# Mutations in a minibinder designed against nuclear protein SET

The target was nuclear protein SET from Alphaproteobacteria.

Target sequence: MTSAPDWATARQHQDDDAIEVVRLDDSRGLGVRARRSFAAGAVIHRFAGIVSEEICQHSLQIDASRHISGTRYIGYLSHGCDPNSRLDMAGFTLVALRAIAPDDVLTVDYADTEDRLHRQFACRCGAASCRGWVHGRDEAPSDEGLAWLAEHDAR

Starting binder sequence: DDNDIIIEITKETYKKYKDSYLVEATATFKGKTYKVIFYIDKNNNIEPIASDDKEFFEVFKKKVKSGKVKLILR

Backbone model:
């Protein structure tokens, strides 16, 4: 008999009000806000959804071929070039990179997980390290992105 | 009518993640199979993470809450 964890009697309890989707403003749309503090390195949220091979709005890449969609919160995370949080797709968790205070807007760097984005966009994160145009880590800027970068060479 | 979800777990279907186990396995429900991902946390609770079928995932979450998921160790 192989010794295994005592999983046969496992039961689920799930309740999570540590984060919320909010409207940031008219120009940024929706984002995710912490409802309490988190220490650096803490797990903020464990997310759940539907796995497929399709990229869509609000999907998140979990590995080379699969994406997760239908997440309650994580699909609305804002991009930041100097983010305060990180997605760990090995465990389906959102993890604080630094201390998070209540009401902080949670940000991740989309290029940390996404080989290609559903839609590329001009970045408004304001970080000193801002890349200006946000695209996935394995794609070139779109034609729109190339035009934008030509017009905004300082970013 | 109240069929359980049956999930077979082997050493190849789970891995340790922090203080929990992450399981990727095939679930059987009413004669059909579905891919599922879930945690078993340090308190021995199942936490659903994902499925390849949207309607089944809702069933999975409900069956977990009602104690109708049977894990079979191999």
């Amino acid at each position: 008999m192989t010794s295994a964890p005592d999983w046969a009697t496992a039961r689920q309890h799930q309740d999570d009000d540590a984060i919320e989707v909010v409207r940031l403003d008219d120009s940024r749309g929706l984002g995710v806000r912490a409802r309490r503090s988190f220490a650096a390195g803490a797990v903020i949220h464990r997310f759940a959804g539907i796995v497929s091979e399709e990229i869509c709005q609000h999907s998140l890449q979990i590995d080379a071929s699969r994406h997760i969609s239908g997440t309650r919160y994580i699909g609305y995370l804002s991009h930041g070039c100097d983010p305060n949080s990180r997605l760990d797709m090995a465990g389906f968790t959102l993890v604080a990179l630094r201390a998070i205070a209540p009401d902080d807007v949670l940000t991740v760097d989309y290029a940390d997980t996404e080989d290609r984005l559903h839609r590329q966009f001009a970045c408004r994160c304001g970080a000193a390290s801002c890349r200006g145009w946000v695209h996935g880590r394995d794609e070139a800027p779109s034609d729109e992105g190339l035009a934008w970068l030509a017009e905004h060479d300082a970013r | 009518d109240d069929n359980d979800i049956i999930i077979e777990i082997t050493k190849e279907t789970y891995k340790k993640y922090k203080d929990s186990y992450l399981v990727e396995a095939t679930a059987t429900f009413k004669g059909k199979t579905y891919k599922v991902i879930f945690y078993i946390d340090k308190n021995n609770n199942i936490e659903p993470i994902a499925s390849d079928d949207k309607e089944f995932f809702e069933v999975f979450k409900k069956k977990v809450k009602s104690g109708k998921v049977k894990l079979i160790l191999r």

All structures and effects on binding were computed, not measured.

## 1. p.Tyr21Phe + p.Ile37Met

The variant p.Tyr21Phe + p.Ile37Met ranked lower than the starting design, which remained the running best. Binder Tyr21 had rested against target Pro5, and Ile37, in the binder's fourth strand, against target Phe92. The variant could not be placed reliably, and neither mutation could be blamed individually.

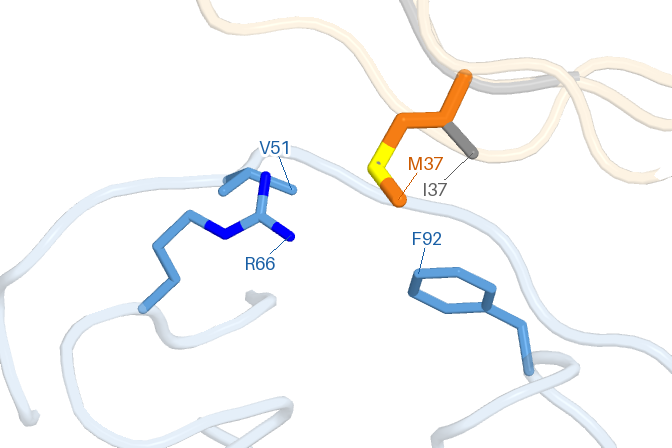
Close-up of p.Ile37Met, with the old side chain in gray, the new one in orange and target Val51, Arg66 and Phe92 in blue. Here and below, any dashes link polar atoms that lie close in one sampled model; the text follows the consensus of the predictions, so the two can differ.

## 2. p.Lys15Leu + p.Tyr21Val

The pair p.Lys15Leu + p.Tyr21Val was predicted to be harmless but was not retained. Binder Lys15 had grazed target Ala90, and binder Tyr21 had met target Pro5; neither replacement made a stable contact. The binder shifted, separating its Ile9 and Tyr14 from target Trp7 and breaking the hydrogen bond from its Tyr17 to target Asp88. Packing near the target's N-terminus therefore appeared dispensable.

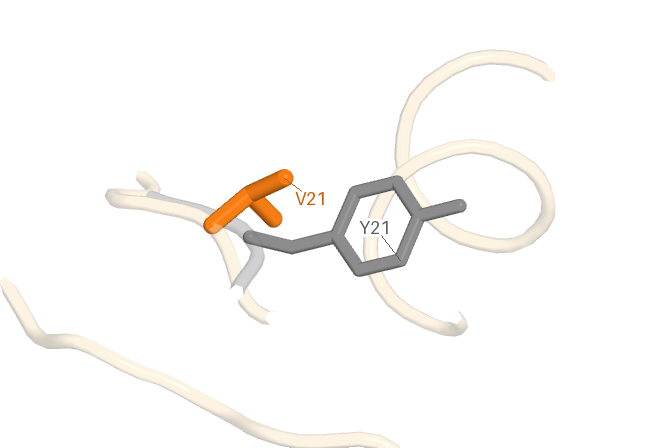
The site of p.Tyr21Val in the binder.

## 3. p.Phe57Thr

With p.Phe57Thr, the modelled interface deteriorated sharply. Phe57, on the binder's helix, had covered target Ala48, Gly49 and Ile50, and no dependable binding mode emerged without it. Small, polar threonine probably could not replace a broad aromatic ring over this nonpolar stretch.

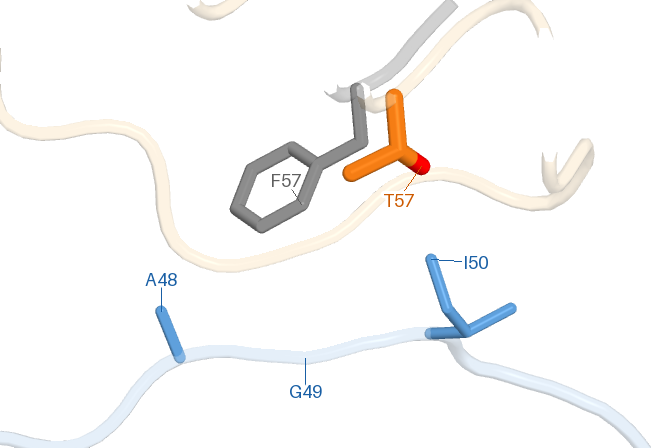
The p.Phe57Thr mutation beside target Ala48, Gly49 and Ile50.

## 4. p.Asp4Lys

The mutation p.Asp4Lys was predicted to be helpful and entered the running best. It reversed a charge in a binder loop, but neither residue made lasting contact with the target, so the contacts did not explain the gain.

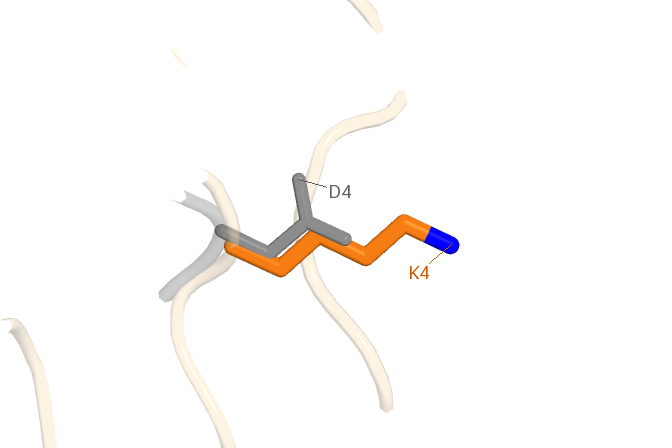
Old and new side chains for p.Asp4Lys.

## 5. p.Ile37His

The p.Ile37His variant ranked far lower than the running best. Binder Ile37 had lain against target Phe92, whereas histidine left the binder's placement uncertain. A polar ring was probably a poor substitute for a branched hydrocarbon at this hydrophobic contact.

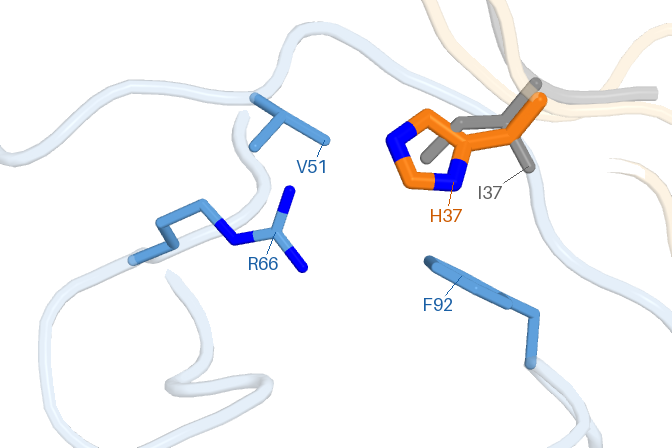
The p.Ile37His mutation with target Val51, Arg66 and Phe92.

## 6. p.Ile37Leu + p.Lys54Glu

Combining p.Ile37Leu + p.Lys54Glu was predicted to be very harmful. Binder Ile37 and Lys54 had contacted target Phe92 and Ile50, respectively, and the variant gave no trustworthy complex. Leucine preserved hydrophobicity, so its different branching, the charge reversal on the helix, or both may have been responsible.

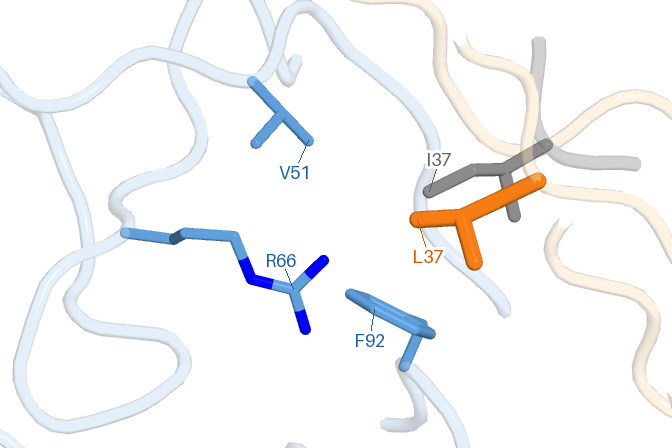
The p.Ile37Leu mutation near target Val51, Arg66 and Phe92.

## 7. p.Tyr14Gln

The modelled interface improved with p.Tyr14Gln, which was carried forward. In the running best, Tyr14 of the binder's second strand had only brushed target Ala4, and glutamine made no persistent contact. The aromatic ring seemed unnecessary, although no new interaction accounted for the benefit.

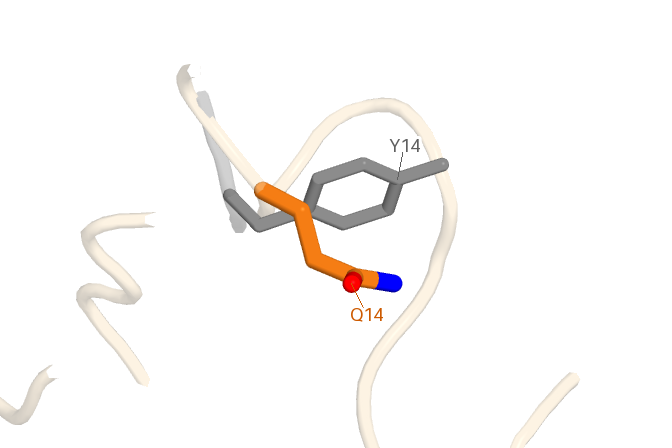
Old and new side chains for p.Tyr14Gln.

## 8. p.Tyr39Val + p.Ile49Ala

The double mutation p.Tyr39Val + p.Ile49Ala ranked much lower. Binder Tyr39 had leaned on target Arg46 and hydrogen-bonded to the backbone of target Gly91, while valine scarcely reached Arg46. Binder Ala49 kept the backbone bond to target Gly49 and the contact with target Phe92, but the binder moved and its Leu22 left Phe92. Shrinking both side chains probably loosened the packing, though their effects were not separated.

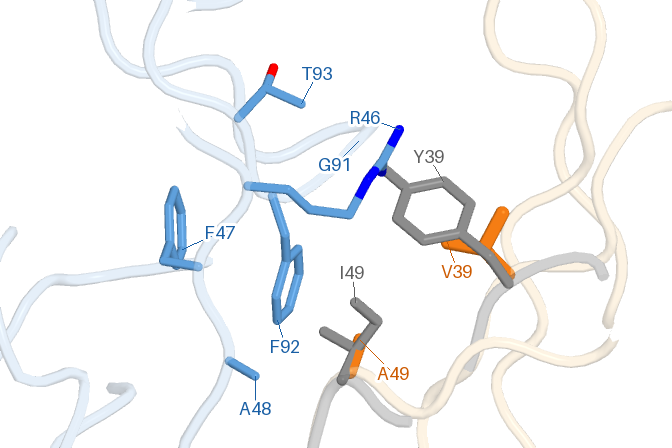
The p.Tyr39Val + p.Ile49Ala pair with target residues including Arg46, Gly91 and Phe92.

## 9. p.Glu47Asp + p.Asp52Tyr

The variant p.Glu47Asp + p.Asp52Tyr ranked higher and became the running best. In the preceding design, binder Glu47 had only skimmed target Arg46; the shorter aspartate formed a salt bridge with it. Binder Asp52, in a loop, had lightly touched target Ile50 and Val51, whereas tyrosine lay against target Val51 and Arg66 and hydrogen-bonded to the latter.

The binder also shifted, adding packing between its Tyr39 and target Gly91 and between its Ile49 and target Arg46. Better charge pairing, a hydroxyl-bearing ring on a partly polar patch, or both could have produced the gain.

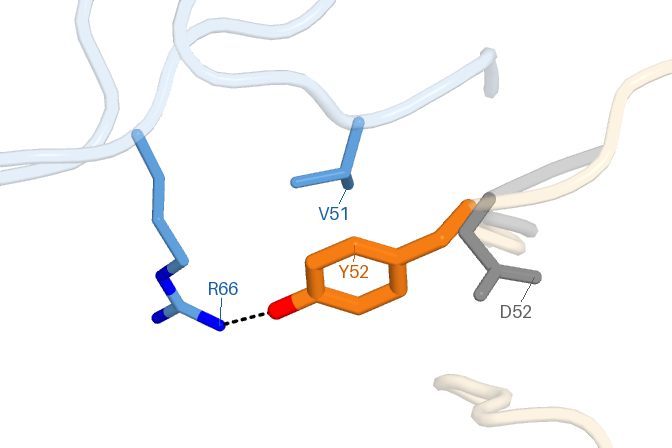
The p.Asp52Tyr mutation with target Val51 and Arg66.

## 10. p.Ile49Lys

Introducing p.Ile49Lys was predicted to be strongly harmful. Ile49, in the binder's fifth strand, had sat against target Arg46 and Phe92. Lysine kept the backbone bond to target Gly49 but packed against target Ala48 instead. Binder Tyr17 also lost its hold on target Asp88 and exchanged packing on target Ala90 for a hydrogen bond to that residue's backbone. A positive charge probably suited neither the hydrophobic site nor the neighbouring arginine.

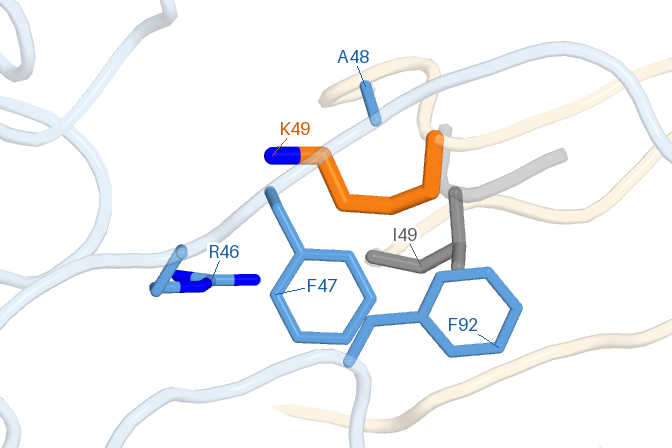
The p.Ile49Lys mutation among target Arg46, Phe47, Ala48 and Phe92.

## 11. p.Ser51Met + p.Tyr52Ile

The modelled interface deteriorated greatly under p.Ser51Met + p.Tyr52Ile. Binder Met51 preserved the backbone bonds to target Gly49 and Val51, and binder Ile52 still met Val51 but no longer engaged target Arg66. As the binder shifted, its Tyr17 lost packing against target Asp88 and Ala90, and its Lys18 against target Val43. The missing tyrosine ring and hydroxyl were a plausible cause, as was the bulk of methionine.

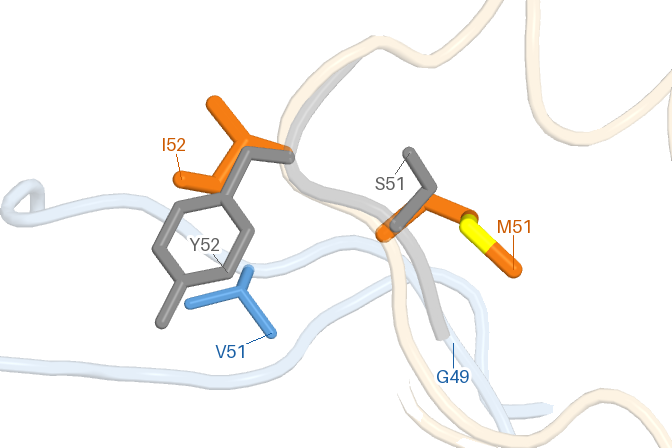
The p.Ser51Met + p.Tyr52Ile pair alongside target Gly49 and Val51.

## 12. p.Tyr17Trp

With p.Tyr17Trp, the design ranked lower. Tyr17, in the binder's second strand, had hydrogen-bonded to target Asp88 and Thr93 while nestling against them and against target Ala90 and Gly91. Tryptophan merely packed against target Val43 and Thr93, and binder Lys18 left Val43 as the pose moved. The larger ring, lacking a hydroxyl, apparently could not reproduce tyrosine's fit.

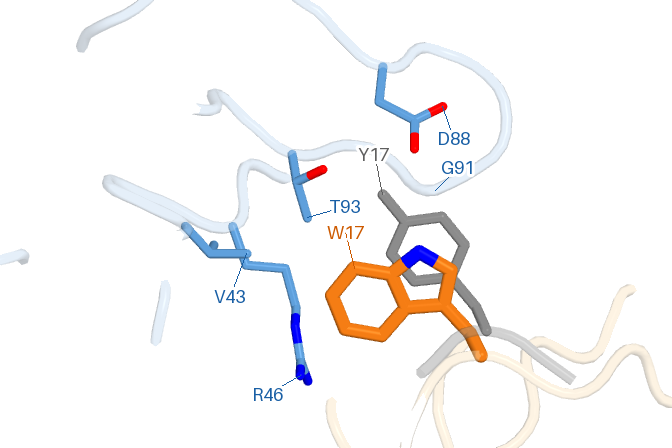
The p.Tyr17Trp mutation with target residues including Val43, Asp88 and Thr93.

## 13. p.Ile49Tyr

The mutation p.Ile49Tyr was predicted to be severely harmful. Binder Ile49 had combined backbone pairing to target Gly49 with packing against target Arg46 and Phe92, but tyrosine yielded no reliable pose. Its ring may have been too large for the space beside the paired strands.

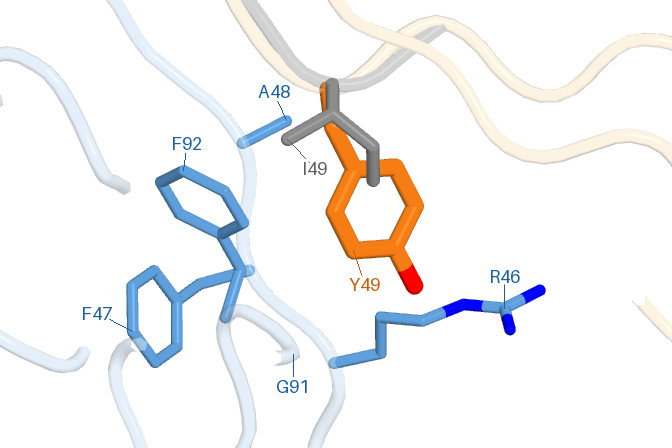
The p.Ile49Tyr mutation overlaid on the earlier pose, with target residues including Arg46 and Phe92.

## 14. p.Ile49Tyr + p.Asp53Val

The combination p.Ile49Tyr + p.Asp53Val ranked far lower than the running best. The binder adopted a different pose, in which its Tyr49 had no consistent partner and its Val53, like the aspartate before, only grazed target Ile50. Given variant 13, tyrosine was the likely cause, and valine offered no rescue.

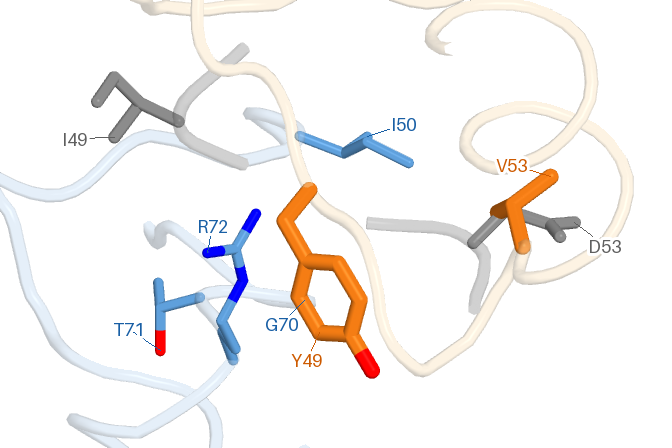
The p.Ile49Tyr + p.Asp53Val pair with target Ile50, Gly70, Thr71 and Arg72.

## 15. p.Tyr17Ser + p.Lys54Phe

After p.Tyr17Ser + p.Lys54Phe, the modelled interface deteriorated. Binder Ser17 maintained none of tyrosine's contacts around target Asp88 and Thr93, and a shift took binder Lys18 off target Val43. Binder Phe54 rested on target Ile50, as lysine had. The contacts thus pointed to position 17, although neither mutation was tested alone.

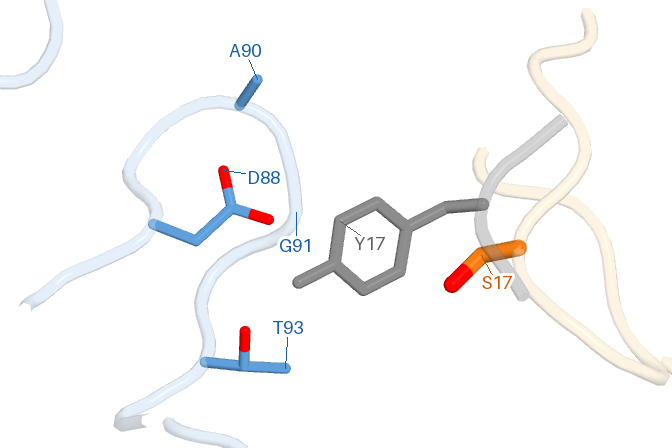
The p.Tyr17Ser mutation with target Asp88, Ala90, Gly91 and Thr93.

## 16. p.Tyr39His

The p.Tyr39His mutation was predicted to be harmless, and the running best kept tyrosine. Binder His39 reproduced the packing against target Arg46 and Gly91 and the hydrogen bond to the Gly91 backbone. An aromatic ring able to donate a hydrogen bond seemed sufficient here.

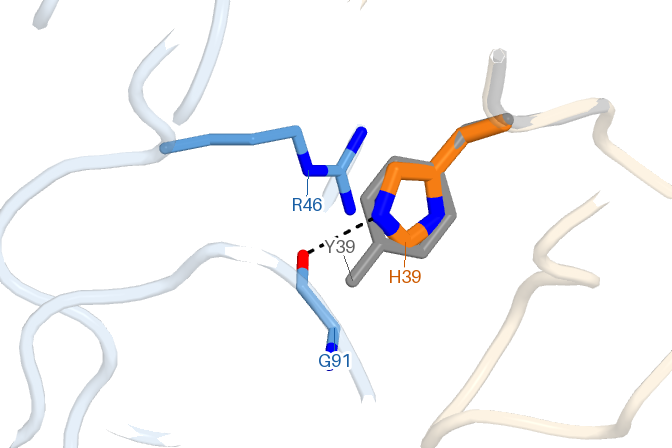
The p.Tyr39His mutation beside target Arg46 and Gly91.

## 17. p.Ala50Glu

The design carrying p.Ala50Glu ranked much lower. Binder Ala50 had made only glancing contact with target Gly49, Val51 and Ile68, yet with glutamate the complex could not be modelled with confidence. This position lay between the binder's backbone-pairing residues Ile49 and Ser51, where a long, charged side chain was probably hard to accommodate.

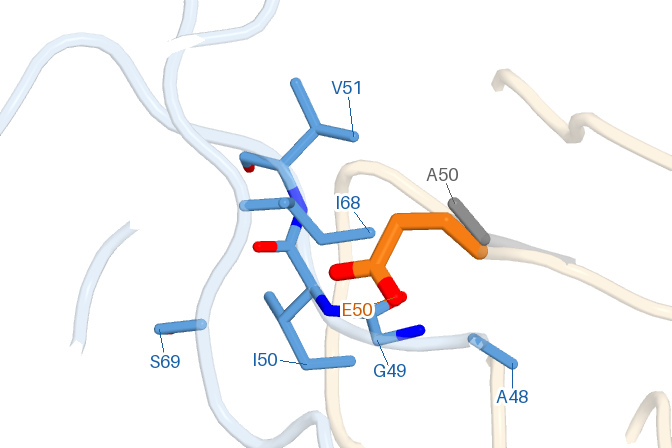
The p.Ala50Glu mutation overlaid on the earlier pose, with target residues including Gly49, Val51 and Ile68.

## 18. p.Tyr17Thr

On its own, p.Tyr17Thr was predicted to be harmful. Binder Thr17 lost tyrosine's contacts with target Asp88, Ala90, Gly91 and Thr93, and binder Lys18 again left target Val43. Like serine, threonine offered a hydroxyl but presumably lacked the reach and packing surface of the ring.

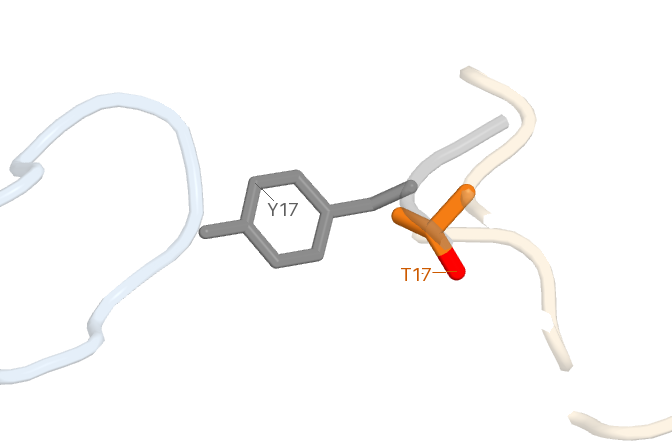
Old and new side chains for p.Tyr17Thr.

## Final design and target preferences

The overall best was variant 9, carrying p.Asp4Lys + p.Tyr14Gln + p.Glu47Asp + p.Asp52Tyr. It ranked far higher than the start, and its interface was predicted with confidence.

Final binder sequence: DDNKIIIEITKETQKKYKDSYLVEATATFKGKTYKVIFYIDKNNNIDPIASYDKEFFEVFKKKVKSGKVKLILR

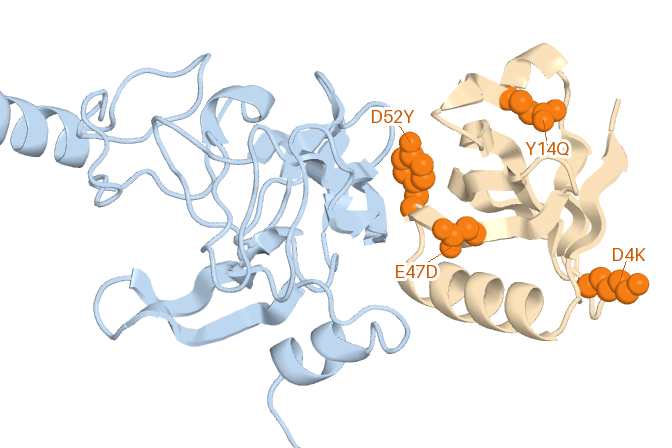
The whole final complex, with the target in pale blue, the binder in pale orange and side chains differing from the start as orange spheres.

The predictions favored a binder strand paired through its backbone at positions 49 and 51 with target Gly49 and Val51, with a small residue at binder position 50. Around it they favored hydrophobic packing: binder Leu22, Ile37 and Ile49 against target Phe92, and binder Phe57 across target Ala48 to Ile50.

Among the binder's polar contacts, they favored tyrosine at 17 for target Asp88 and Thr93, and tyrosine or histidine at 39 for target Gly91. Binder Asp47 and Tyr52, introduced only as a pair, engaged target Arg46 and Arg66, and the latter also formed a salt bridge with binder Glu24. The binder changes they argued against were histidine at 37, lysine or tyrosine at 49, glutamate at 50, threonine at 57, and tryptophan or a short side chain at 17.